# Designing a minibinder against an Acb2/Tad1 hairpin domain protein

Our target is an Acb2/Tad1 hairpin domain-containing protein from Pseudomonadota.

Target sequence: METFTQPKITGYRQLNEEEAALMNEIKAKGVELGELVEKLRQCQGLDARWISIGATDLQTGLMALTRAVAQPTSF

Starting binder: WDARRFDEELFLQIARNLGFGAEGEQSPEEAARDFARAVARQAGEMREILREARREGDRELARHVRRNLRMLREAREFIREWERRR

Folding the sequences together gives this model.
Amino acid sequence: METFTQPKITGYRQLNEEEAALMNEIKAKGVELGELVEKLRQCQGLDARWISIGATDLQTGLMALTRAVAQPTSF
Amino acid sequence: WDARRFDEELFLQIARNLGFGAEGEQSPEEAARDFARAVARQAGEMREILREARREGDRELARHVRRNLRMLREAREFIREWERRR
Repeated sequence: METFTQPKITGYRQLNEEEAALMNEIKAKGVELGELVEKLRQCQGLDARWISIGATDLQTGLMALTRAVAQPTSF
Repeated sequence: WDARRFDEELFLQIARNLGFGAEGEQSPEEAARDFARAVARQAGEMREILREARREGDRELARHVRRNLRMLREAREFIREWERRR
């Protein structure tokens, strides 16, 4: 299992150890959620349109959680 | 979020967390491209669903899809800003 290692990128700020661990948790949960969405897509009789909406909702939620950990200087 | 101040590190963290369905390292550019493709694909899917919801008179579905399209538009502007700075 690979862990998140923050690359050196010009820009905002470097994450501290706790923040980096939270980013790895967000990534891991995103992988799990993607697997669940794929499982749902393979099921017969489910509503494919709502599955697509739910998958998009989850991705935008993960984006918001990522923003919360990074805490940019502008809100 | 201040749209007048772009944060490249935030963008790349978002792309990393959303461009991954599988484990593995990606370069920042690979993550950004995957994110851009995913946003474009999802927007196309949501627009098709919106057309169908309108034809069917399904107001709840249309409302949810419009919300998703608003969020995908924000992500697209994020991607466009990153592309301009390359």

Every structure and binding outcome here is a computed prediction, and none is measured in an experiment.

## The first helix and its neighbouring loops

We begin with Leu10Tyr in the binder's first helix, where leucine rests against the target's Arg67 and Pro72. Predicted binding is essentially unchanged, so we keep leucine. Tyrosine reaches target Tyr12, Thr66, Arg67 and Ala70, but the binder shifts and loses hydrogen bonds elsewhere, which may cancel the gain.

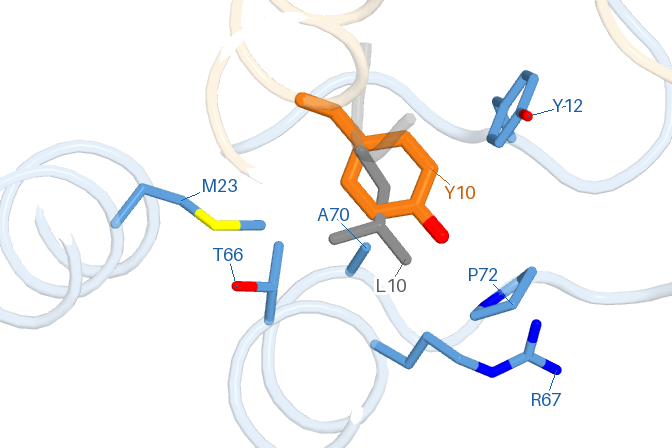
Leu10Tyr, with the old side chain gray, the new one orange, and target residues including Tyr12 and Arg67 blue. Only one of the repeated predictions is pictured each time, with dashes for its possible hydrogen bonds; the text goes by what most predictions agree on, which may be fewer bonds.

Next comes Phe20Glu, at a loop residue that only grazes target Lys27. Predicted binding improves, making this the best design so far. Glutamate finds no lasting partner, and hydrogen bonds elsewhere are lost, so the contacts don't explain the gain.

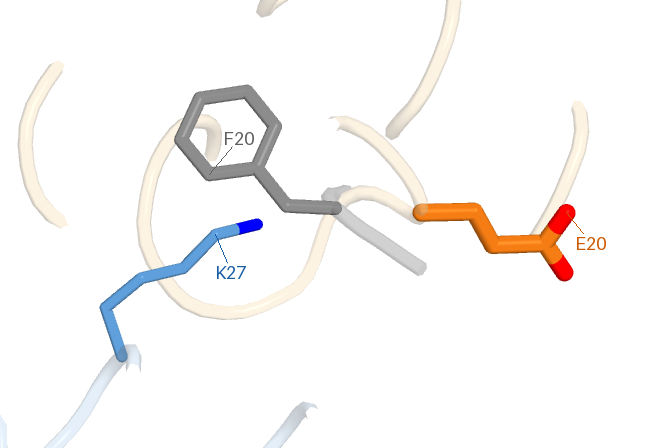
Phe20Glu beside target Lys27.

Now we pair Asp2Thr with Gln13Ile. The aspartate has no stable contact, while the glutamine lies against target Met23. The pair reduces predicted binding and is dropped. The variant cannot be placed reliably on the target, so we can't say which substitution is responsible.

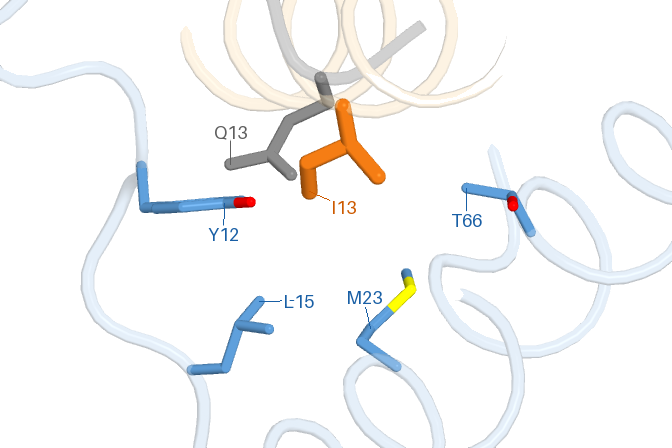
Gln13Ile with target Tyr12, Leu15, Met23 and Thr66.

## Around the target's Gln59, Trp50 and Lys27

In the binder's second helix, we try Ala38Gln with Gln42Asn. The alanine makes no lasting contact, and the old glutamine just brushes target Thr56 and Gln59. Predicted binding is improved, and both are carried forward. Asn42 sits against target Thr56 and hydrogen-bonds to Gln59, which binder Gln38 lightly touches. The shorter amide may fit this polar patch better, though we can't divide the credit.

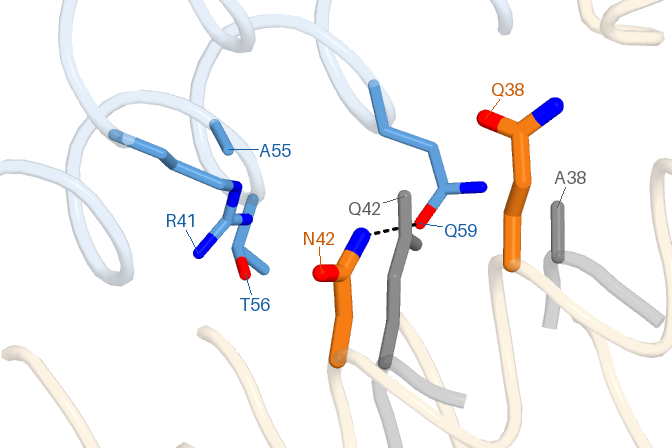
Gln42Asn and Ala38Gln near target Thr56 and Gln59.

Take Leu12Ile, Arg16Phe and Leu61Arg together. Binder Leu12 has no regular partner, Arg16 hydrogen-bonds to target Asn24 and Lys27, and Leu61 leans on target Trp50. Predicted binding is greatly reduced. In a shifted pose, the new arginine forms a salt bridge with target Asp47 but approaches the positive Arg49, while neither Ile12 nor Phe16 holds the target. Lost hydrogen bonds and charge repulsion may both contribute.

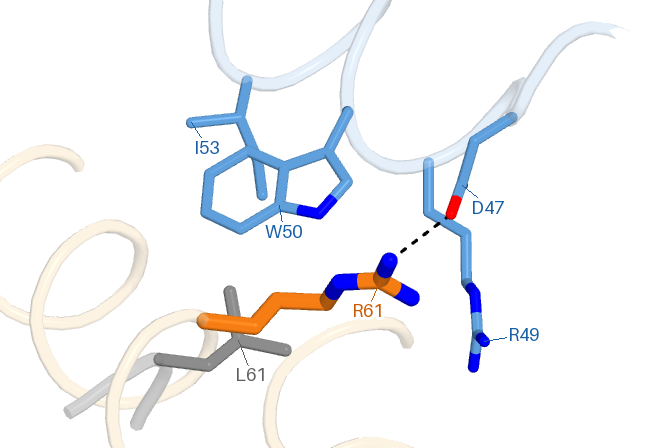
Leu61Arg among target Asp47, Arg49, Trp50 and Ile53.

The next trial combines Leu18Gly, Glu20Phe and Ala75Gln. The leucine touches target Gln59, Leu62 and Met63, the glutamate is unengaged, and the alanine meets Met63. We see a large improvement in predicted binding and keep all three. The pose shifts, and Phe20 settles among target Leu33, Gly34, Val37, Ala55, Leu58, Gln59 and Leu62. Binder Gln75 adds a hydrogen bond to target Thr60.

Why would phenylalanine suit a position where removing it helped earlier? Plausibly, the small, flexible Gly18 lets the loop deliver the ring into a hydrophobic pocket it previously missed, although no trial isolates that effect.

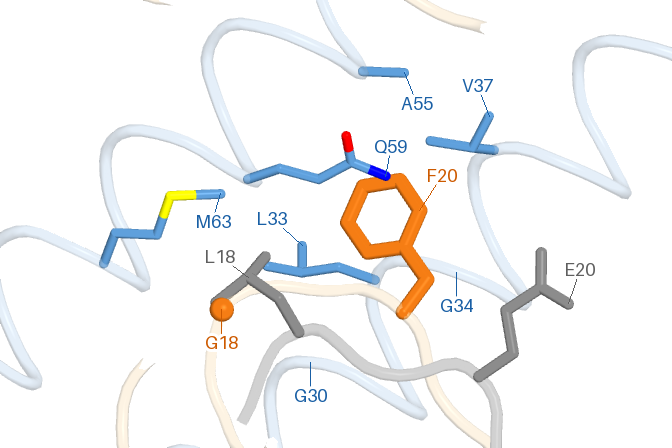
Glu20Phe and Leu18Gly with target Leu33, Val37, Gln59 and Met63.

From there we try Asn17Arg and Asn68Phe. The first asparagine touches target Thr66; the second touches Thr56 and hydrogen-bonds to the target backbone at Ile53. Predicted binding is sharply reduced. No trustworthy pose emerges, so crowding by the larger side chains is only a guess.

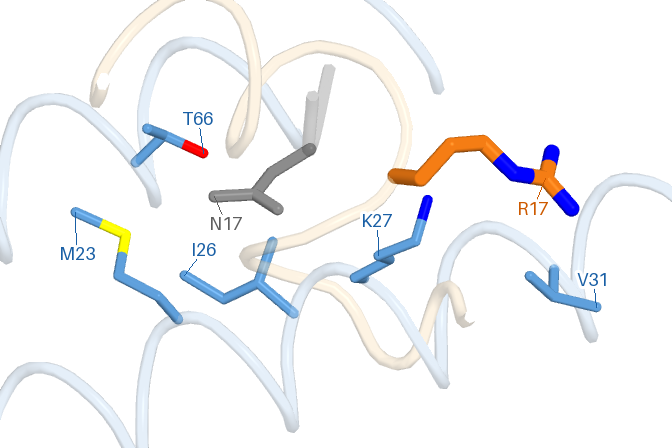
Asn17Arg laid onto the earlier pose, near target Met23, Ile26, Lys27 and Thr66.

What about Ile14Leu, where isoleucine lies across target Met63, Thr66 and Arg67? This reduces predicted binding. Leucine touches the same residues, so the contacts offer little explanation; perhaps isoleucine's branching fits more closely.

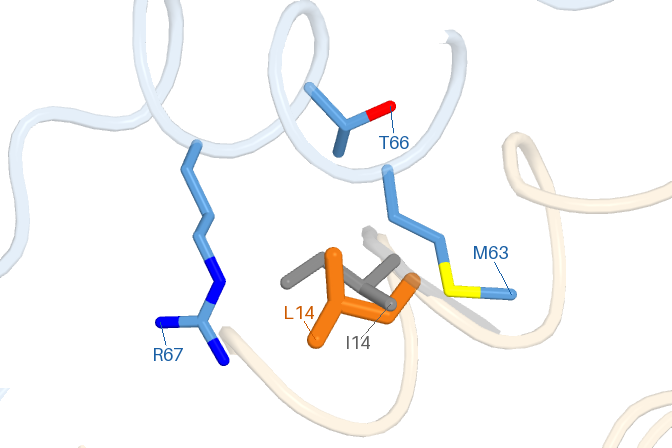
Ile14Leu against target Met63, Thr66 and Arg67.

Now consider Arg5Ile with Arg16Tyr. Binder Arg5 has no settled contact, while Arg16 hydrogen-bonds to target Asn24 and rests on Lys27. The result is reduced predicted binding, so both arginines stay. The isoleucine remains unengaged. Tyrosine reaches target Pro7 and the Thr5 backbone and still contacts Lys27, but gives up Asn24, possibly a poor exchange.

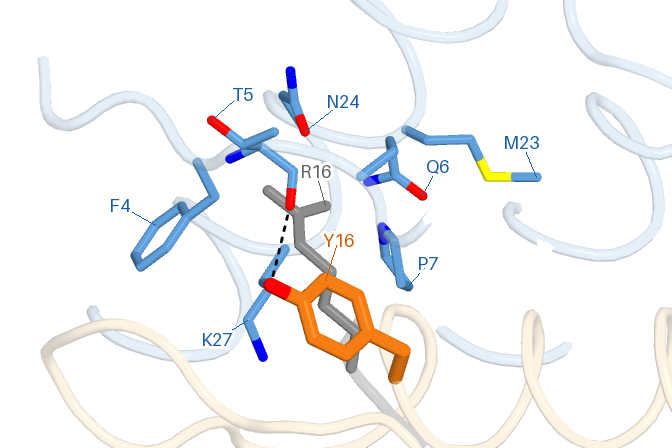
Arg16Tyr with target Thr5, Pro7, Asn24 and Lys27.

## Along the third helix

Val65Ala trims a binder side chain that sits against target Ile53. Predicted binding improves, and this becomes the best design so far. Alanine only skims Ile53, while binder Glu60 gains contact with target Trp50. The smaller side chain may let the helix seat more comfortably.

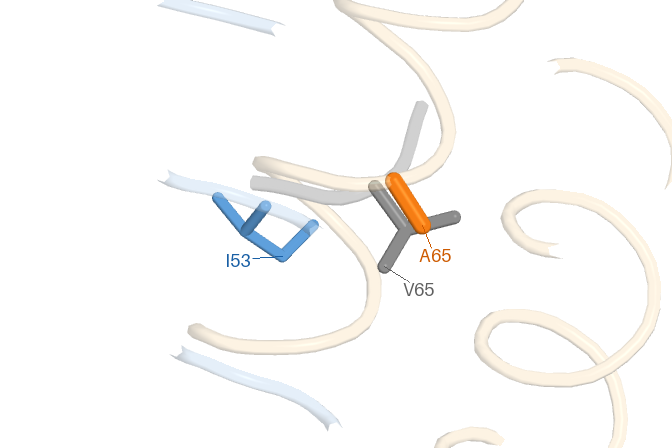
Val65Ala beside target Ile53.

Further along, Phe78Trp enlarges a ring that scarcely reaches target Arg67. This leaves predicted binding about the same, and phenylalanine stays. Tryptophan meets target Phe75, but losses elsewhere, at target Thr60, Thr66 and Arg67, may offset that.

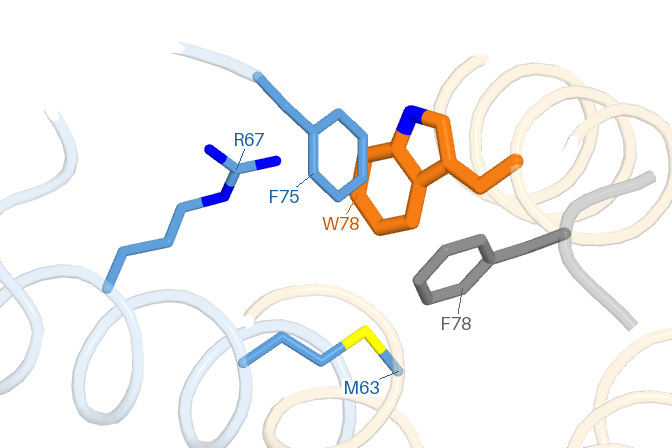
Phe78Trp with target Met63, Arg67 and Phe75.

We then combine Arg16Met, Leu61Met and Asn68His. The arginine bonds to target Asn24 and Lys27, the leucine touches Arg49 and Trp50, and the asparagine touches Thr56. Predicted binding is strongly reduced. Binder Met61 keeps the same partners and His68 gains a hydrogen bond to target Asp57, but the pose shifts and Met16 ends up on target Met63. Losing the arginine's bonds may help displace the first helix.

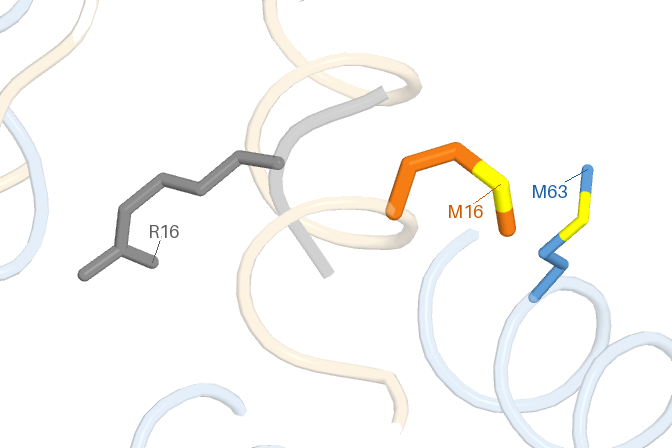
Arg16Met with target Met63.

## The second helix and the amino terminus

Gln38His replaces an amide that now lies against target Gln59 and hydrogen-bonds to it. We get a large reduction in predicted binding. Histidine holds no contact, suggesting that its rigid ring cannot reproduce glutamine's reach and bonding geometry.

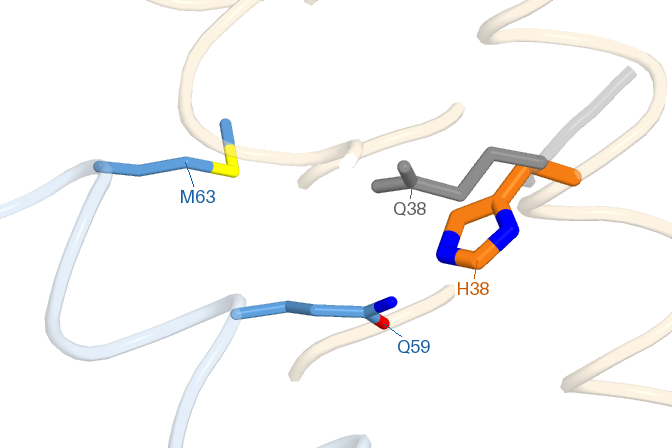
Gln38His near target Gln59 and Met63.

With Met46Glu, we change a side chain that covers target Ser52 and Ile53. Predicted binding is reduced by a wide margin. Glutamate hydrogen-bonds to target Thr56 instead, and the binder shifts. A charged group is probably a poor substitute for methionine's nonpolar packing.

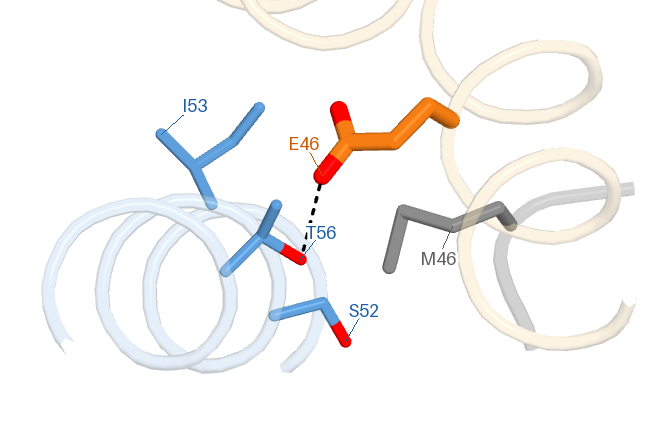
Met46Glu with target Ser52, Ile53 and Thr56.

Near the binder's amino terminus, Asp7Gln alters a residue that hardly meets target Gln71. Here predicted binding is greatly reduced. Glutamine touches target Arg67, Ala70 and Gln71, but the pose moves, and binder Leu10, Gln13 and Ile14 lose contacts. The local gain seems to come at the first helix's expense.

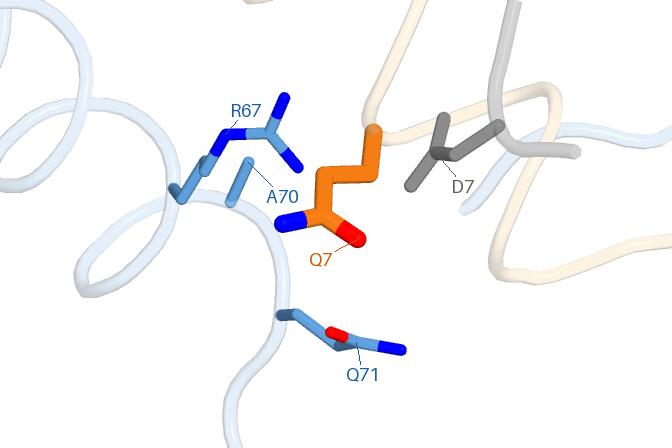
Asp7Gln with target Arg67, Ala70 and Gln71.

Trp1Gln changes the binder's tip, which has no persistent target contact in the best design so far. Predicted binding is effectively unchanged, and we retain tryptophan. Glutamine is equally unengaged, which probably explains the indifference.

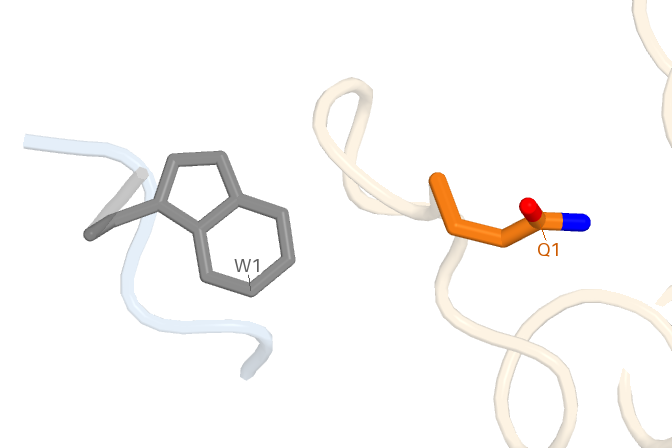
Trp1Gln, with no target residue close enough to draw.

Now take Leu10Pro, Glu23Gln and Asn42Arg. The leucine touches target Arg67, the glutamate touches Ala28, and the asparagine hydrogen-bonds to Gln59. Together, the substitutions sharply reduce predicted binding. Proline loses the contact and may distort the helix, while glutamine just grazes target Val31. Arginine keeps the Gln59 bond but approaches target Arg41, where repulsion is plausible.

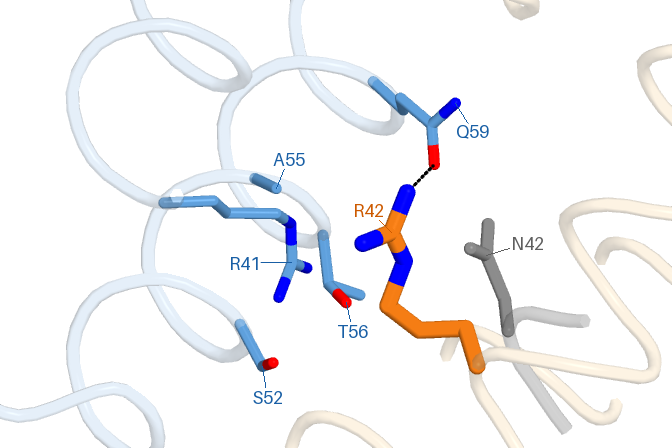
Asn42Arg with target Arg41, Thr56 and Gln59.

## What this target wants from a binder

The best design overall carries Leu18Gly, Ala38Gln, Gln42Asn, Val65Ala and Ala75Gln, with Phe20 restored. Its predicted binding is greatly improved over the start, and its interface is modelled with confidence.

Its sequence: WDARRFDEELFLQIARNGGFGAEGEQSPEEAARDFARQVARNAGEMREILREARREGDRELARHARRNLRMLREQREFIREWERRR

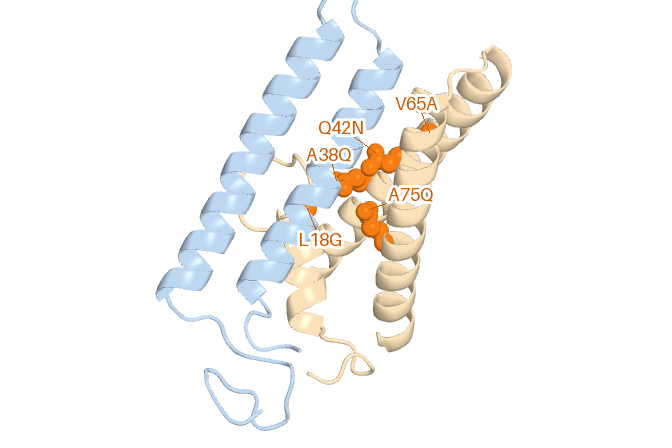
The whole complex, with the target pale blue, the binder pale orange, and side chains that differ from the start as orange spheres.

So what should you take away? The predictions favor phenylalanine at binder position 20, in the pocket lined by target Leu33, Val37, Leu58 and Leu62, accompanied by glycine at 18. Beside it they favor neutral amides: binder Gln38 and Asn42 for target Gln59, and binder Gln75 for target Thr60.

In the first helix, they favor Ile14 against target Met63, Thr66 and Arg67, and Arg16 bonded to target Asn24 and Lys27. Every replacement of that arginine comes with reduced predicted binding, though always alongside other substitutions. Around target Trp50 and Ile53, the preference is for nonpolar binder residues: Met46, Leu61 and a small Ala65.

The predictions argue against a negative charge at binder position 46, histidine at 38 and glutamine at 7. More tentatively, they disfavor arginine near target Arg41 or Arg49, proline in the first helix, and bulky residues at binder positions 17 and 68. Throughout, judge a new contact by what happens to the rest of the modelled interface.